Target, the CobW C-terminal domain-containing protein from Leisingera: MTRAFEGFYAVCNHTKWMELRALVLSLGADERSDFRSRCIASGNVSGWEREWFYHFCDGGFADLEWVELRGSCLADAEFQKRLAQIGLAGKAEGNAVRIFGFVTCGETADKLSFA

Starting nanobody, numbered sequentially along its chain: ELQLVESGGGLVQAGGSLTVSCAASGFISSINVAGWSRQAPGKERELVAMILREGPIDYADTVEGRFTISRDNAKNTLYLQMNSLKPEDTAMYYCVAYTFLRIRRKFRLDDYWGQGTQVTVSG

Computed backbone of the complex, before any changes:
Amino acid sequence: MTRAFEGFYAVCNHTKWMELRALVLSLGADERSDFRSRCIASGNVSGWEREWFYHFCDGGFADLEWVELRGSCLADAEFQKRLAQIGLAGKAEGNAVRIFGFVTCGETADKLSFA
Amino acid sequence: ELQLVESGGGLVQAGGSLTVSCAASGFISSINVAGWSRQAPGKERELVAMILREGPIDYADTVEGRFTISRDNAKNTLYLQMNSLKPEDTAMYYCVAYTFLRIRRKFRLDDYWGQGTQVTVSG
Repeated sequence: MTRAFEGFYAVCNHTKWMELRALVLSLGADERSDFRSRCIASGNVSGWEREWFYHFCDGGFADLEWVELRGSCLADAEFQKRLAQIGLAGKAEGNAVRIFGFVTCGETADKLSFA
Repeated sequence: ELQLVESGGGLVQAGGSLTVSCAASGFISSINVAGWSRQAPGKERELVAMILREGPIDYADTVEGRFTISRDNAKNTLYLQMNSLKPEDTAMYYCVAYTFLRIRRKFRLDDYWGQGTQVTVSG
């Protein structure tokens, strides 16, 4: 379920967040990226963590402004290909990726791609 | 390669039960995540149940308490027991496996899907 937040529009959905989670969980445990997230309602940014199974879905996805990933897997061409195929909106810079759940009205967000 | 073949779908009355099965053959040792995804006409697909190689199991909120995923490693078969079925559970049910191989400094990542088995809940 996608909530409406004044001044923002949604660019991600429950299915895509769950596909991201499944992709990262498909990696060996030591290869998984860290993640952190920002709550659109509060503006709070979580700490970095790696507990994709138990914590990534905690609280659901309705107020997820963005999720950032970091880790060496983000430099791997095969992982980049599979991540891009999900169809997420986001920005990749080196070994870090920000994936958007909501974007400010009047702005566009490109689909996540890697060079 | 890895092949997945589902079976056990069919027509069932609301409130009833049904078990679908997924037989896996080929390069099974590379599977890190296995599960069941469903898609109804006009809807996005939904991963309803998953099991990690390490054992942890997770369910979508829409099916938790009603569906049970299990696996039989001796038969290389994944099961989804569906109880208290509702018309909203009507969908094509796909077995899915996500594989991982580390080769030196590279990964191989693939997802494999079966052909699907139709579950239709009437009433």

All structures and effects here come from comparing computed models, and none is measured.

## Candidate 1

The binder takes isoleucine in place of Pro56, a CDR2 residue resting on the target's Phe53. Might it be expected to bind more poorly?

Yes, poorer binding is expected, so the starting design remains the template for further mutations. No reliable pose emerges to show why.

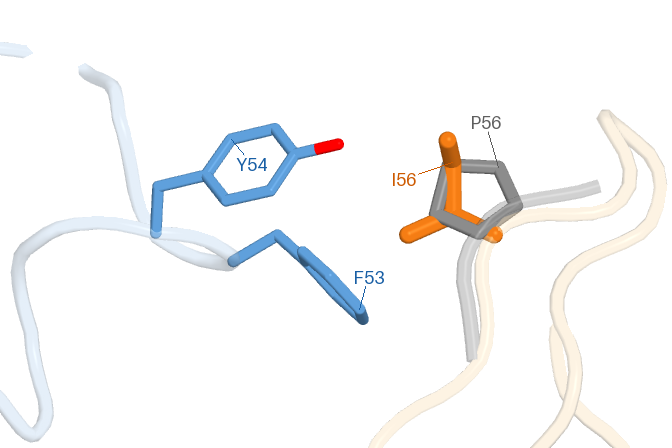
Isoleucine (orange) in place of Pro56 (gray), overlaid on the template's pose, with target Phe53 and Tyr54 in blue. Only one of the repeated predictions is pictured each time, with dashes for its possible hydrogen bonds; the text follows the consensus of the predictions, so the two can differ.

## Candidate 2

Leu52 in CDR2 lies against the target's Leu25 and Phe53. Would tryptophan in its place hurt binding?

Yes, it is predicted to hurt badly. The binder finds no convincing placement, perhaps because the large ring crowds this hydrophobic patch.

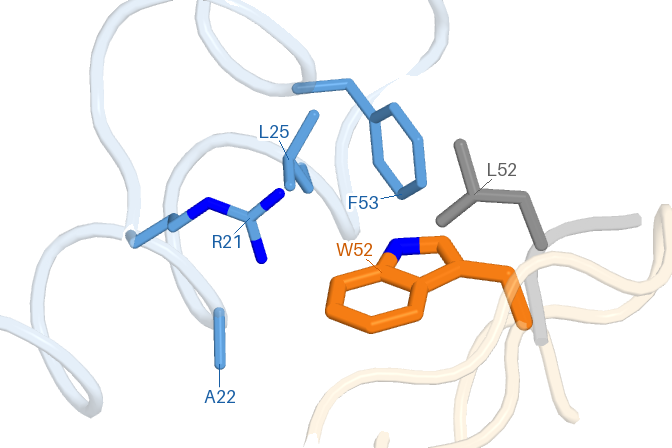
Tryptophan in place of Leu52, near target Leu25 and Phe53.

## Candidate 3

CDR3 takes asparagine in place of Phe100, which touches target Leu27, Gly28 and Glu31, and leucine in place of Arg108, which has no steady partner. Is this predicted to strengthen or weaken binding?

It is predicted to weaken it greatly, leaving the pose uncertain. Lost aromatic packing is a plausible cause, though neither mutation is tested alone.

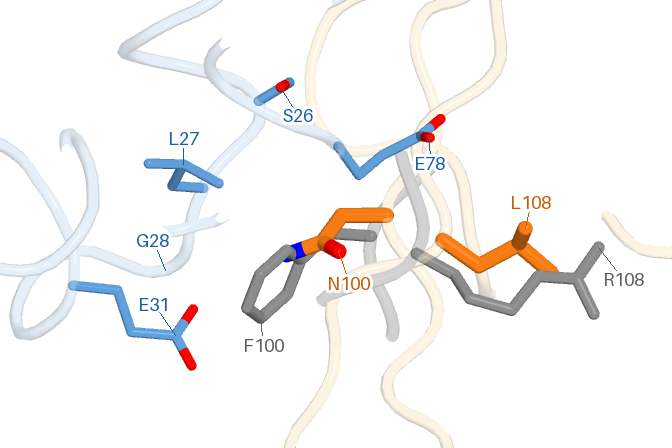
Asparagine and leucine in place of Phe100 and Arg108, with target Leu27, Gly28 and Glu31.

## Candidate 4

In CDR3, Tyr98 leans on target Ser26 and Lys106 grazes target Asp76. Does serine in place of Tyr98, with tyrosine in place of Lys106, make a weaker binder?

Yes, a far weaker one by prediction, with no dependable pose. Removing the ring at 98 may leave a gap, but either mutation could be responsible.

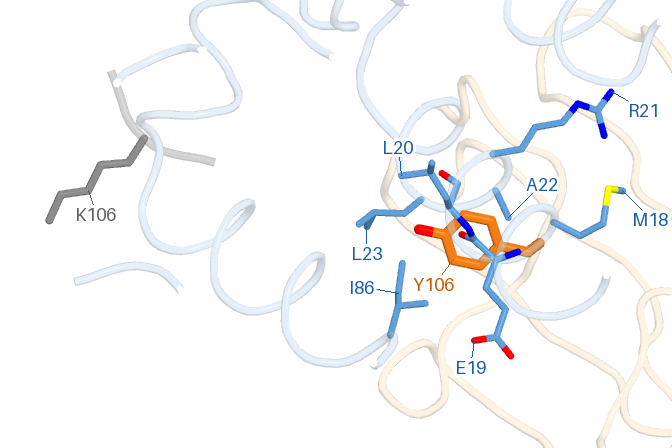
Tyrosine in place of Lys106, overlaid on the template's pose, with target Met18 through Leu23.

## Candidate 5

CDR1 takes histidine in place of Asn32, which touches target Ser26 and hydrogen-bonds to its backbone. Might binding be expected to suffer?

No, predicted binding is similar, and the template keeps asparagine. Histidine preserves both interactions, which probably explains the tolerance. Binder Phe107 also gains contact with target Phe79.

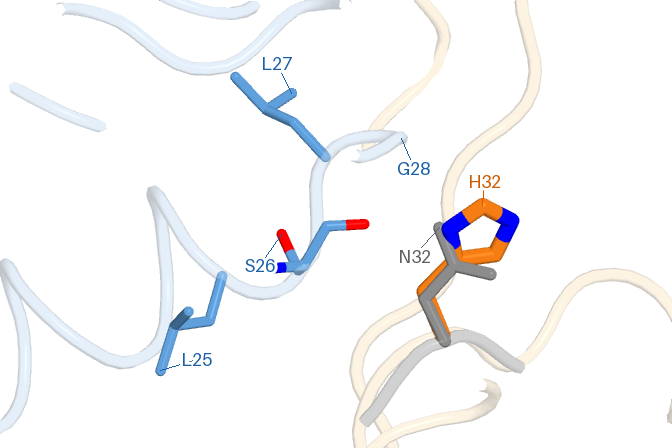
Histidine in place of Asn32, beside target Ser26 and Leu27.

## Candidate 6

Binder Pro56 touches target Phe53, while Leu109 in CDR3 sits among target Leu27, Glu78, Phe79 and Arg82. Would isoleucine in place of Pro56 and phenylalanine in place of Leu109 hurt binding?

Yes, they are predicted to hurt severely, and no clear pose results. Isoleucine alone costs less, suggesting that the ring fits poorly at 109.

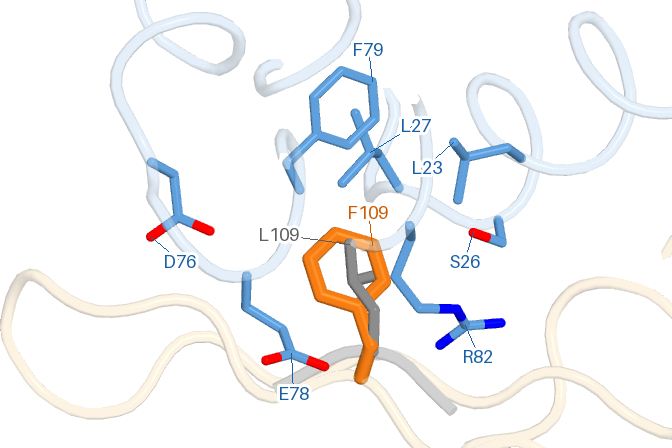
Phenylalanine in place of Leu109, among target Leu27, Glu78, Phe79 and Arg82.

## Candidate 7

CDR2 takes serine in place of Leu52 and isoleucine in place of Pro56. Both old residues touch target Phe53, and the leucine also meets target Leu25. Is the pair predicted to strengthen or weaken binding?

It is predicted to strengthen it, and this becomes the template. Ser52 touches only Leu25, while Ile56 spans Leu25 and Phe53. Binder Leu47 and Asp58 now reach target Met18, and binder Met50 reaches target Ala22. Since isoleucine alone is unfavorable, the smaller serine probably makes room for it.

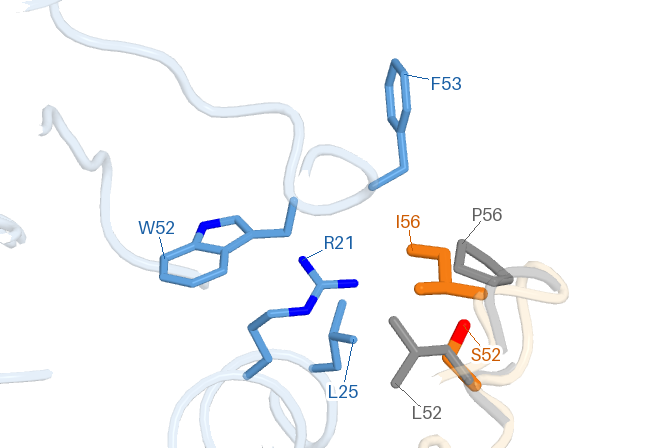
Serine and isoleucine in place of Leu52 and Pro56, with the old binder overlaid on the new pose, near target Leu25 and Phe53.

## Candidate 8

Glu54 in CDR2 forms a salt bridge with target Arg32. Binder Phe100 now touches target Leu23, Leu27, Glu78, Phe79 and Arg82, and shares a backbone hydrogen bond with Ser26. Does glutamine in place of Glu54, with leucine in place of Phe100, weaken the binder?

Yes, computed binding is much weaker and the pose unresolved. The lost charge, the lost ring or both may be responsible.

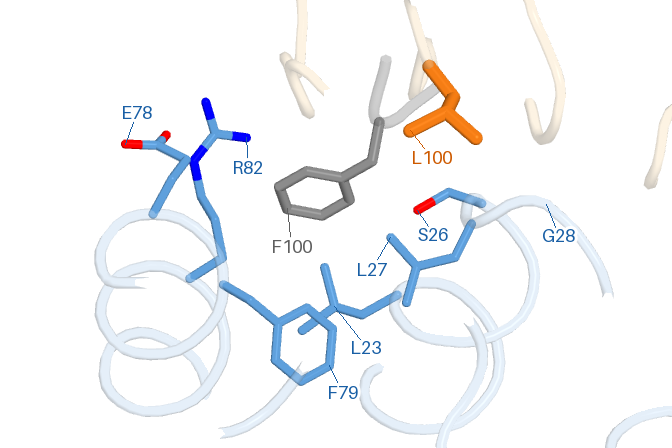
Leucine in place of Phe100, near target Leu23, Leu27 and Phe79.

## Candidate 9

The binder takes threonine in place of Val33, which touches target Ala22, Leu25 and Ser26 from CDR1, and glutamate in place of Arg102, which pairs with target Glu31 from CDR3. Might it bind more poorly?

Yes, far poorer binding is expected, without a trustworthy pose. Glutamate may repel Glu31, and threonine may bury a hydroxyl against a largely nonpolar helix face.

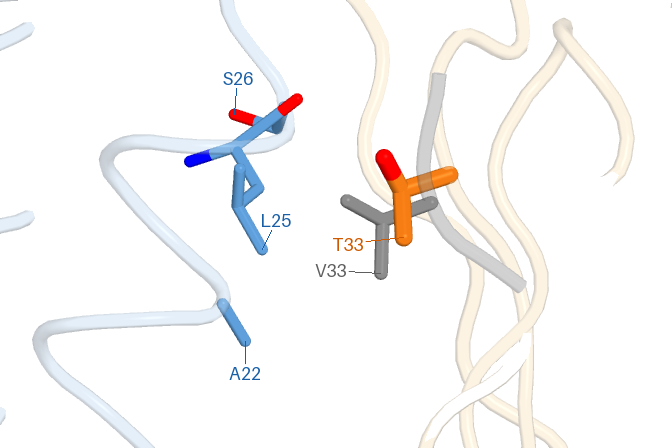
Threonine in place of Val33, facing target Ala22, Leu25 and Ser26.

## Candidate 10

Arg105 in CDR3 only brushes target Asp76. Would glycine in its place hurt binding?

No, it is actually predicted to help, and the mutation joins the template. Glycine also just brushes Asp76, so the contacts do not explain the gain. It may let the loop turn more easily.

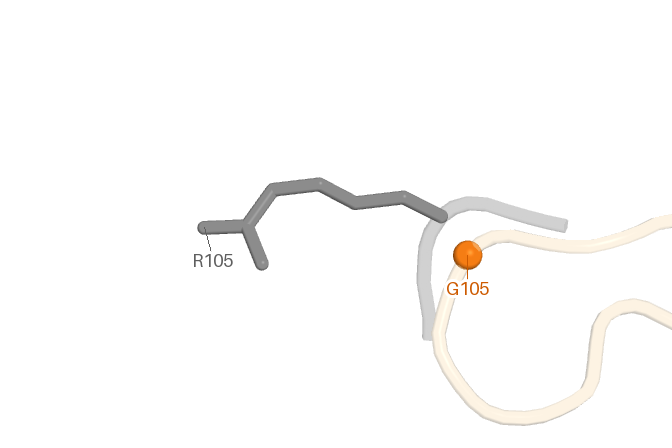
Glycine in place of Arg105, with no target residue close enough to draw.

## Candidate 11

The binder takes glycine in place of Ser52, which touches target Leu25, and arginine in place of Gly105, which skims target Asp76. Is binding predicted to strengthen or weaken?

It is predicted to weaken sharply. Neither new residue holds a steady contact. Binder Phe107 loses target Cys73 and its hydrogen bond to Asp76, while binder Leu109 trades target Glu78 for Ser26. Restoring arginine likely explains part of the drop, and glycine may be too small or flexible at 52.

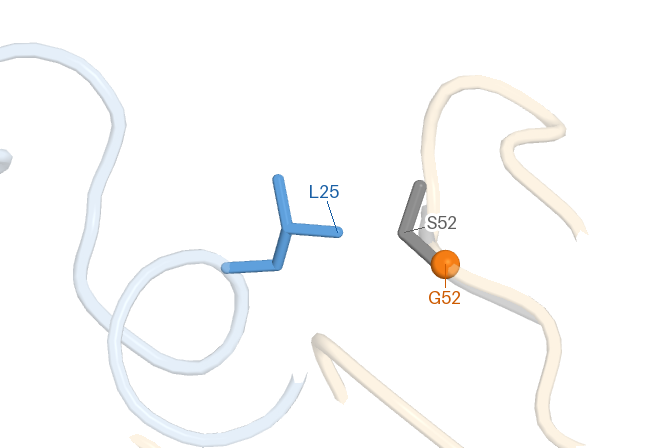
Glycine in place of Ser52, near target Leu25.

## Candidate 12

Binder Phe107 nestles among target Leu27, Glu31, Cys73, Asp76 and Phe79, its backbone hydrogen-bonded to Asp76, which binder Lys106 scarcely reaches. Does asparagine in place of Lys106, with lysine in place of Phe107, make a weaker binder?

Yes, a much weaker one in the model, with no settled placement. A charged chain probably substitutes poorly for the ring, though the asparagine may contribute.

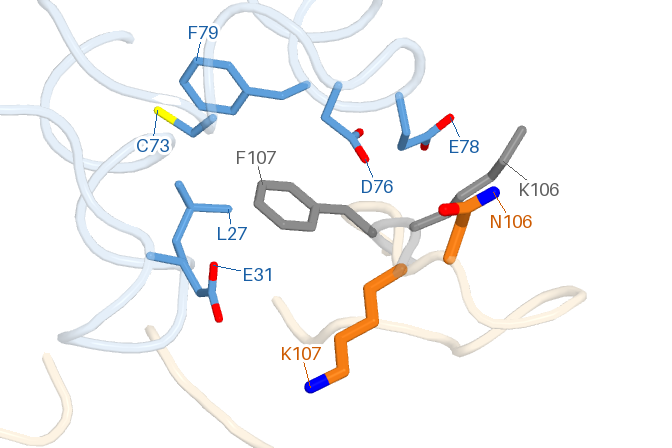
Asparagine and lysine in place of Lys106 and Phe107, overlaid on the template's pose, with target Leu27, Asp76 and Phe79.

## Candidate 13

Binder Asn32 hydrogen-bonds to the target backbone at Ser26 and Leu27, and binder Ser52 touches target Leu25. Might phenylalanine in place of Asn32, with glycine in place of Ser52, give poorer binding?

Yes, far poorer binding is expected, and the pose is unclear. Phenylalanine's side chain cannot make those hydrogen bonds, and glycine may again forfeit the Leu25 contact.

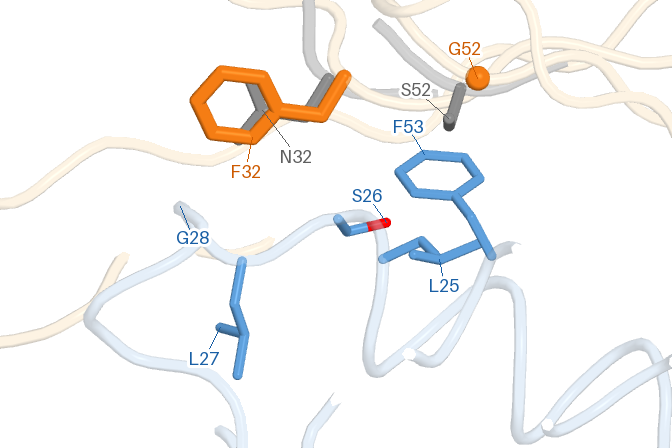
Phenylalanine and glycine in place of Asn32 and Ser52, near target Leu25, Ser26 and Leu27.

## Candidate 14

Asp110 in CDR3 makes only glancing contact with target Arg82. Would glutamate in its place hurt binding?

Yes, it is predicted to hurt greatly. Glutamate finds no steady partner. Binder Phe100 shifts from target Gly28 and Glu31 to Leu23 and Ser26, and binder Phe107 loses target Phe79. With the charge unchanged, the extra length seems to disturb the loop's shape.

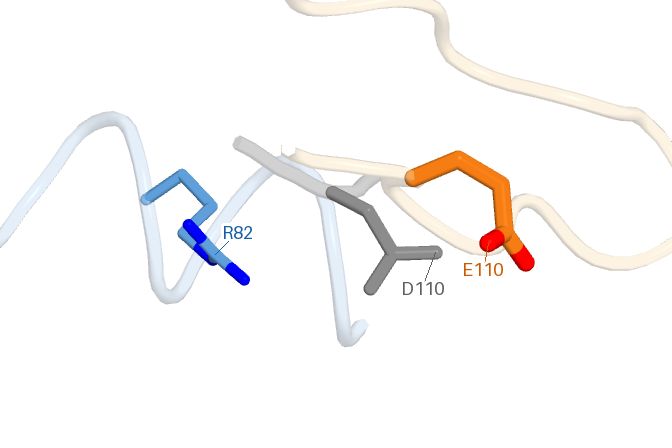
Glutamate in place of Asp110, near target Arg82.

## Candidate 15

The binder takes aspartate in place of Asn32, which bonds to the target backbone at Ser26 and Leu27, and asparagine in place of Tyr59, a CDR2 residue whose backbone bonds to target His14. Is this predicted to strengthen or weaken binding?

It is predicted to weaken it greatly, with no credible pose. Aspartate lacks asparagine's hydrogen-bond donor, and losing tyrosine might unsettle CDR2. Their effects cannot be separated here.

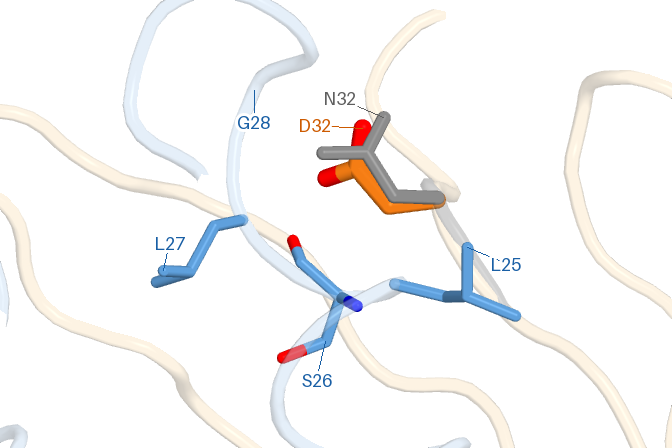
Aspartate in place of Asn32, overlaid on the template's pose, beside target Ser26 and Leu27.

## Candidate 16

Binder Glu54 pairs with target Arg32, and binder Phe107 occupies the patch around target Cys73 and Phe79. Does tyrosine in place of Glu54, with methionine in place of Phe107, weaken the binder?

Yes, modelled binding is far weaker. Tyrosine hardly reaches Arg32, methionine keeps only target Leu27 and Asp76, and binder Ser52 leaves target Leu25. The missing salt bridge and thinner packing probably both matter.

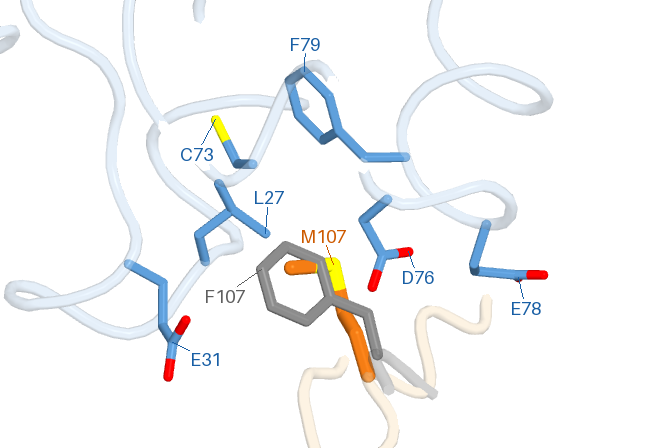
Methionine in place of Phe107, near target Leu27, Cys73, Asp76 and Phe79.

## Candidate 17

The same salt bridge and aromatic contact now receive aspartate in place of Glu54 and isoleucine in place of Phe107. Might this candidate bind more poorly?

Yes, poorer binding is expected. Aspartate keeps the bridge to target Arg32, but isoleucine touches only target Leu27 and Asp76 and loses the backbone hydrogen bond. The surviving bridge may explain why the drop is smaller than in candidate 16.

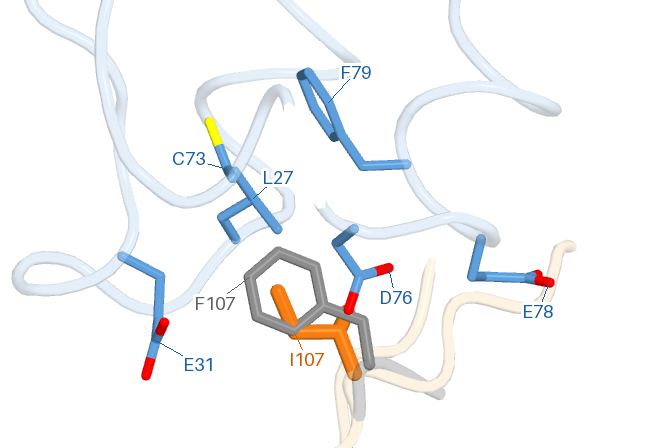
Isoleucine in place of Phe107, near target Leu27, Cys73, Asp76 and Phe79.

## Candidate 18

Binder Leu109 fits among target Leu27, Glu78, Phe79 and Arg82, its backbone hydrogen-bonded to Arg82. Would tyrosine in its place hurt binding?

Yes, it is predicted to hurt badly. Tyrosine keeps Glu78 and Arg82 but exchanges Leu27 and Phe79 for target Leu23. Binder Phe100 and Phe107 lose target Gly28 and Phe79, respectively. As in candidate 6, a ring appears too bulky here.

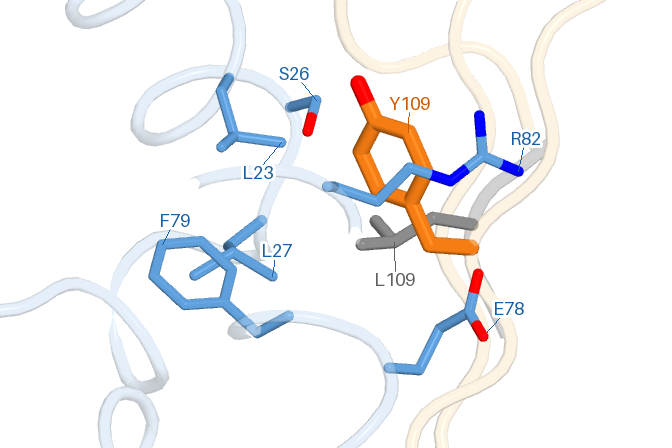
Tyrosine in place of Leu109, near target Leu23, Glu78 and Arg82.

## What the predictions favor

Candidate 10 is the best overall. It carries Ser52, Ile56 and Gly105 and is predicted to bind far better than the starting design, with moderate confidence in its modelled interface.

Its sequence: ELQLVESGGGLVQAGGSLTVSCAASGFISSINVAGWSRQAPGKERELVAMISREGIIDYADTVEGRFTISRDNAKNTLYLQMNSLKPEDTAMYYCVAYTFLRIRGKFRLDDYWGQGTQVTVSG

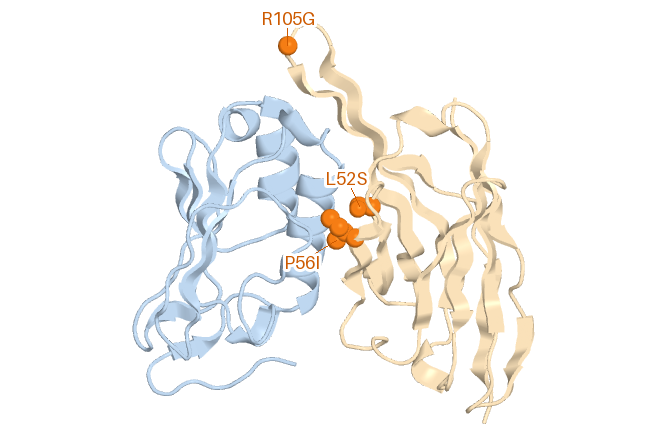
The final complex, with the target pale blue, the binder pale orange and the mutated positions as orange spheres.

The predictions favor a binder whose CDR3 covers the target's Leu27 region with aromatic Phe100 and Phe107 and aliphatic Leu109. Glycine at binder position 105 and aspartate at 110 are preferred despite little contact, possibly for loop shape. Against target Leu25 and Phe53, the favored pairing is a small Ser52 with a hydrophobic Ile56, while binder Val33 also rests on Leu25.

Around this packing, the models favor a hydrogen-bond donor at binder position 32, either asparagine or histidine, and complementary charges. Binder Glu54, Asp58, Arg102 and Asp111 meet target Arg32, Arg21, Glu31 and Arg82, respectively, although no candidate isolates these bridges.

The predictions argue against tryptophan or glycine at binder position 52, isoleucine at 56 while Leu52 remains, rings at 109 and glutamate at 110. With less certainty, because the mutations come in pairs, they also disfavor removing the rings at 98, 100 or 107, losing the donor at 32, or breaking the salt bridges at 54 and 102.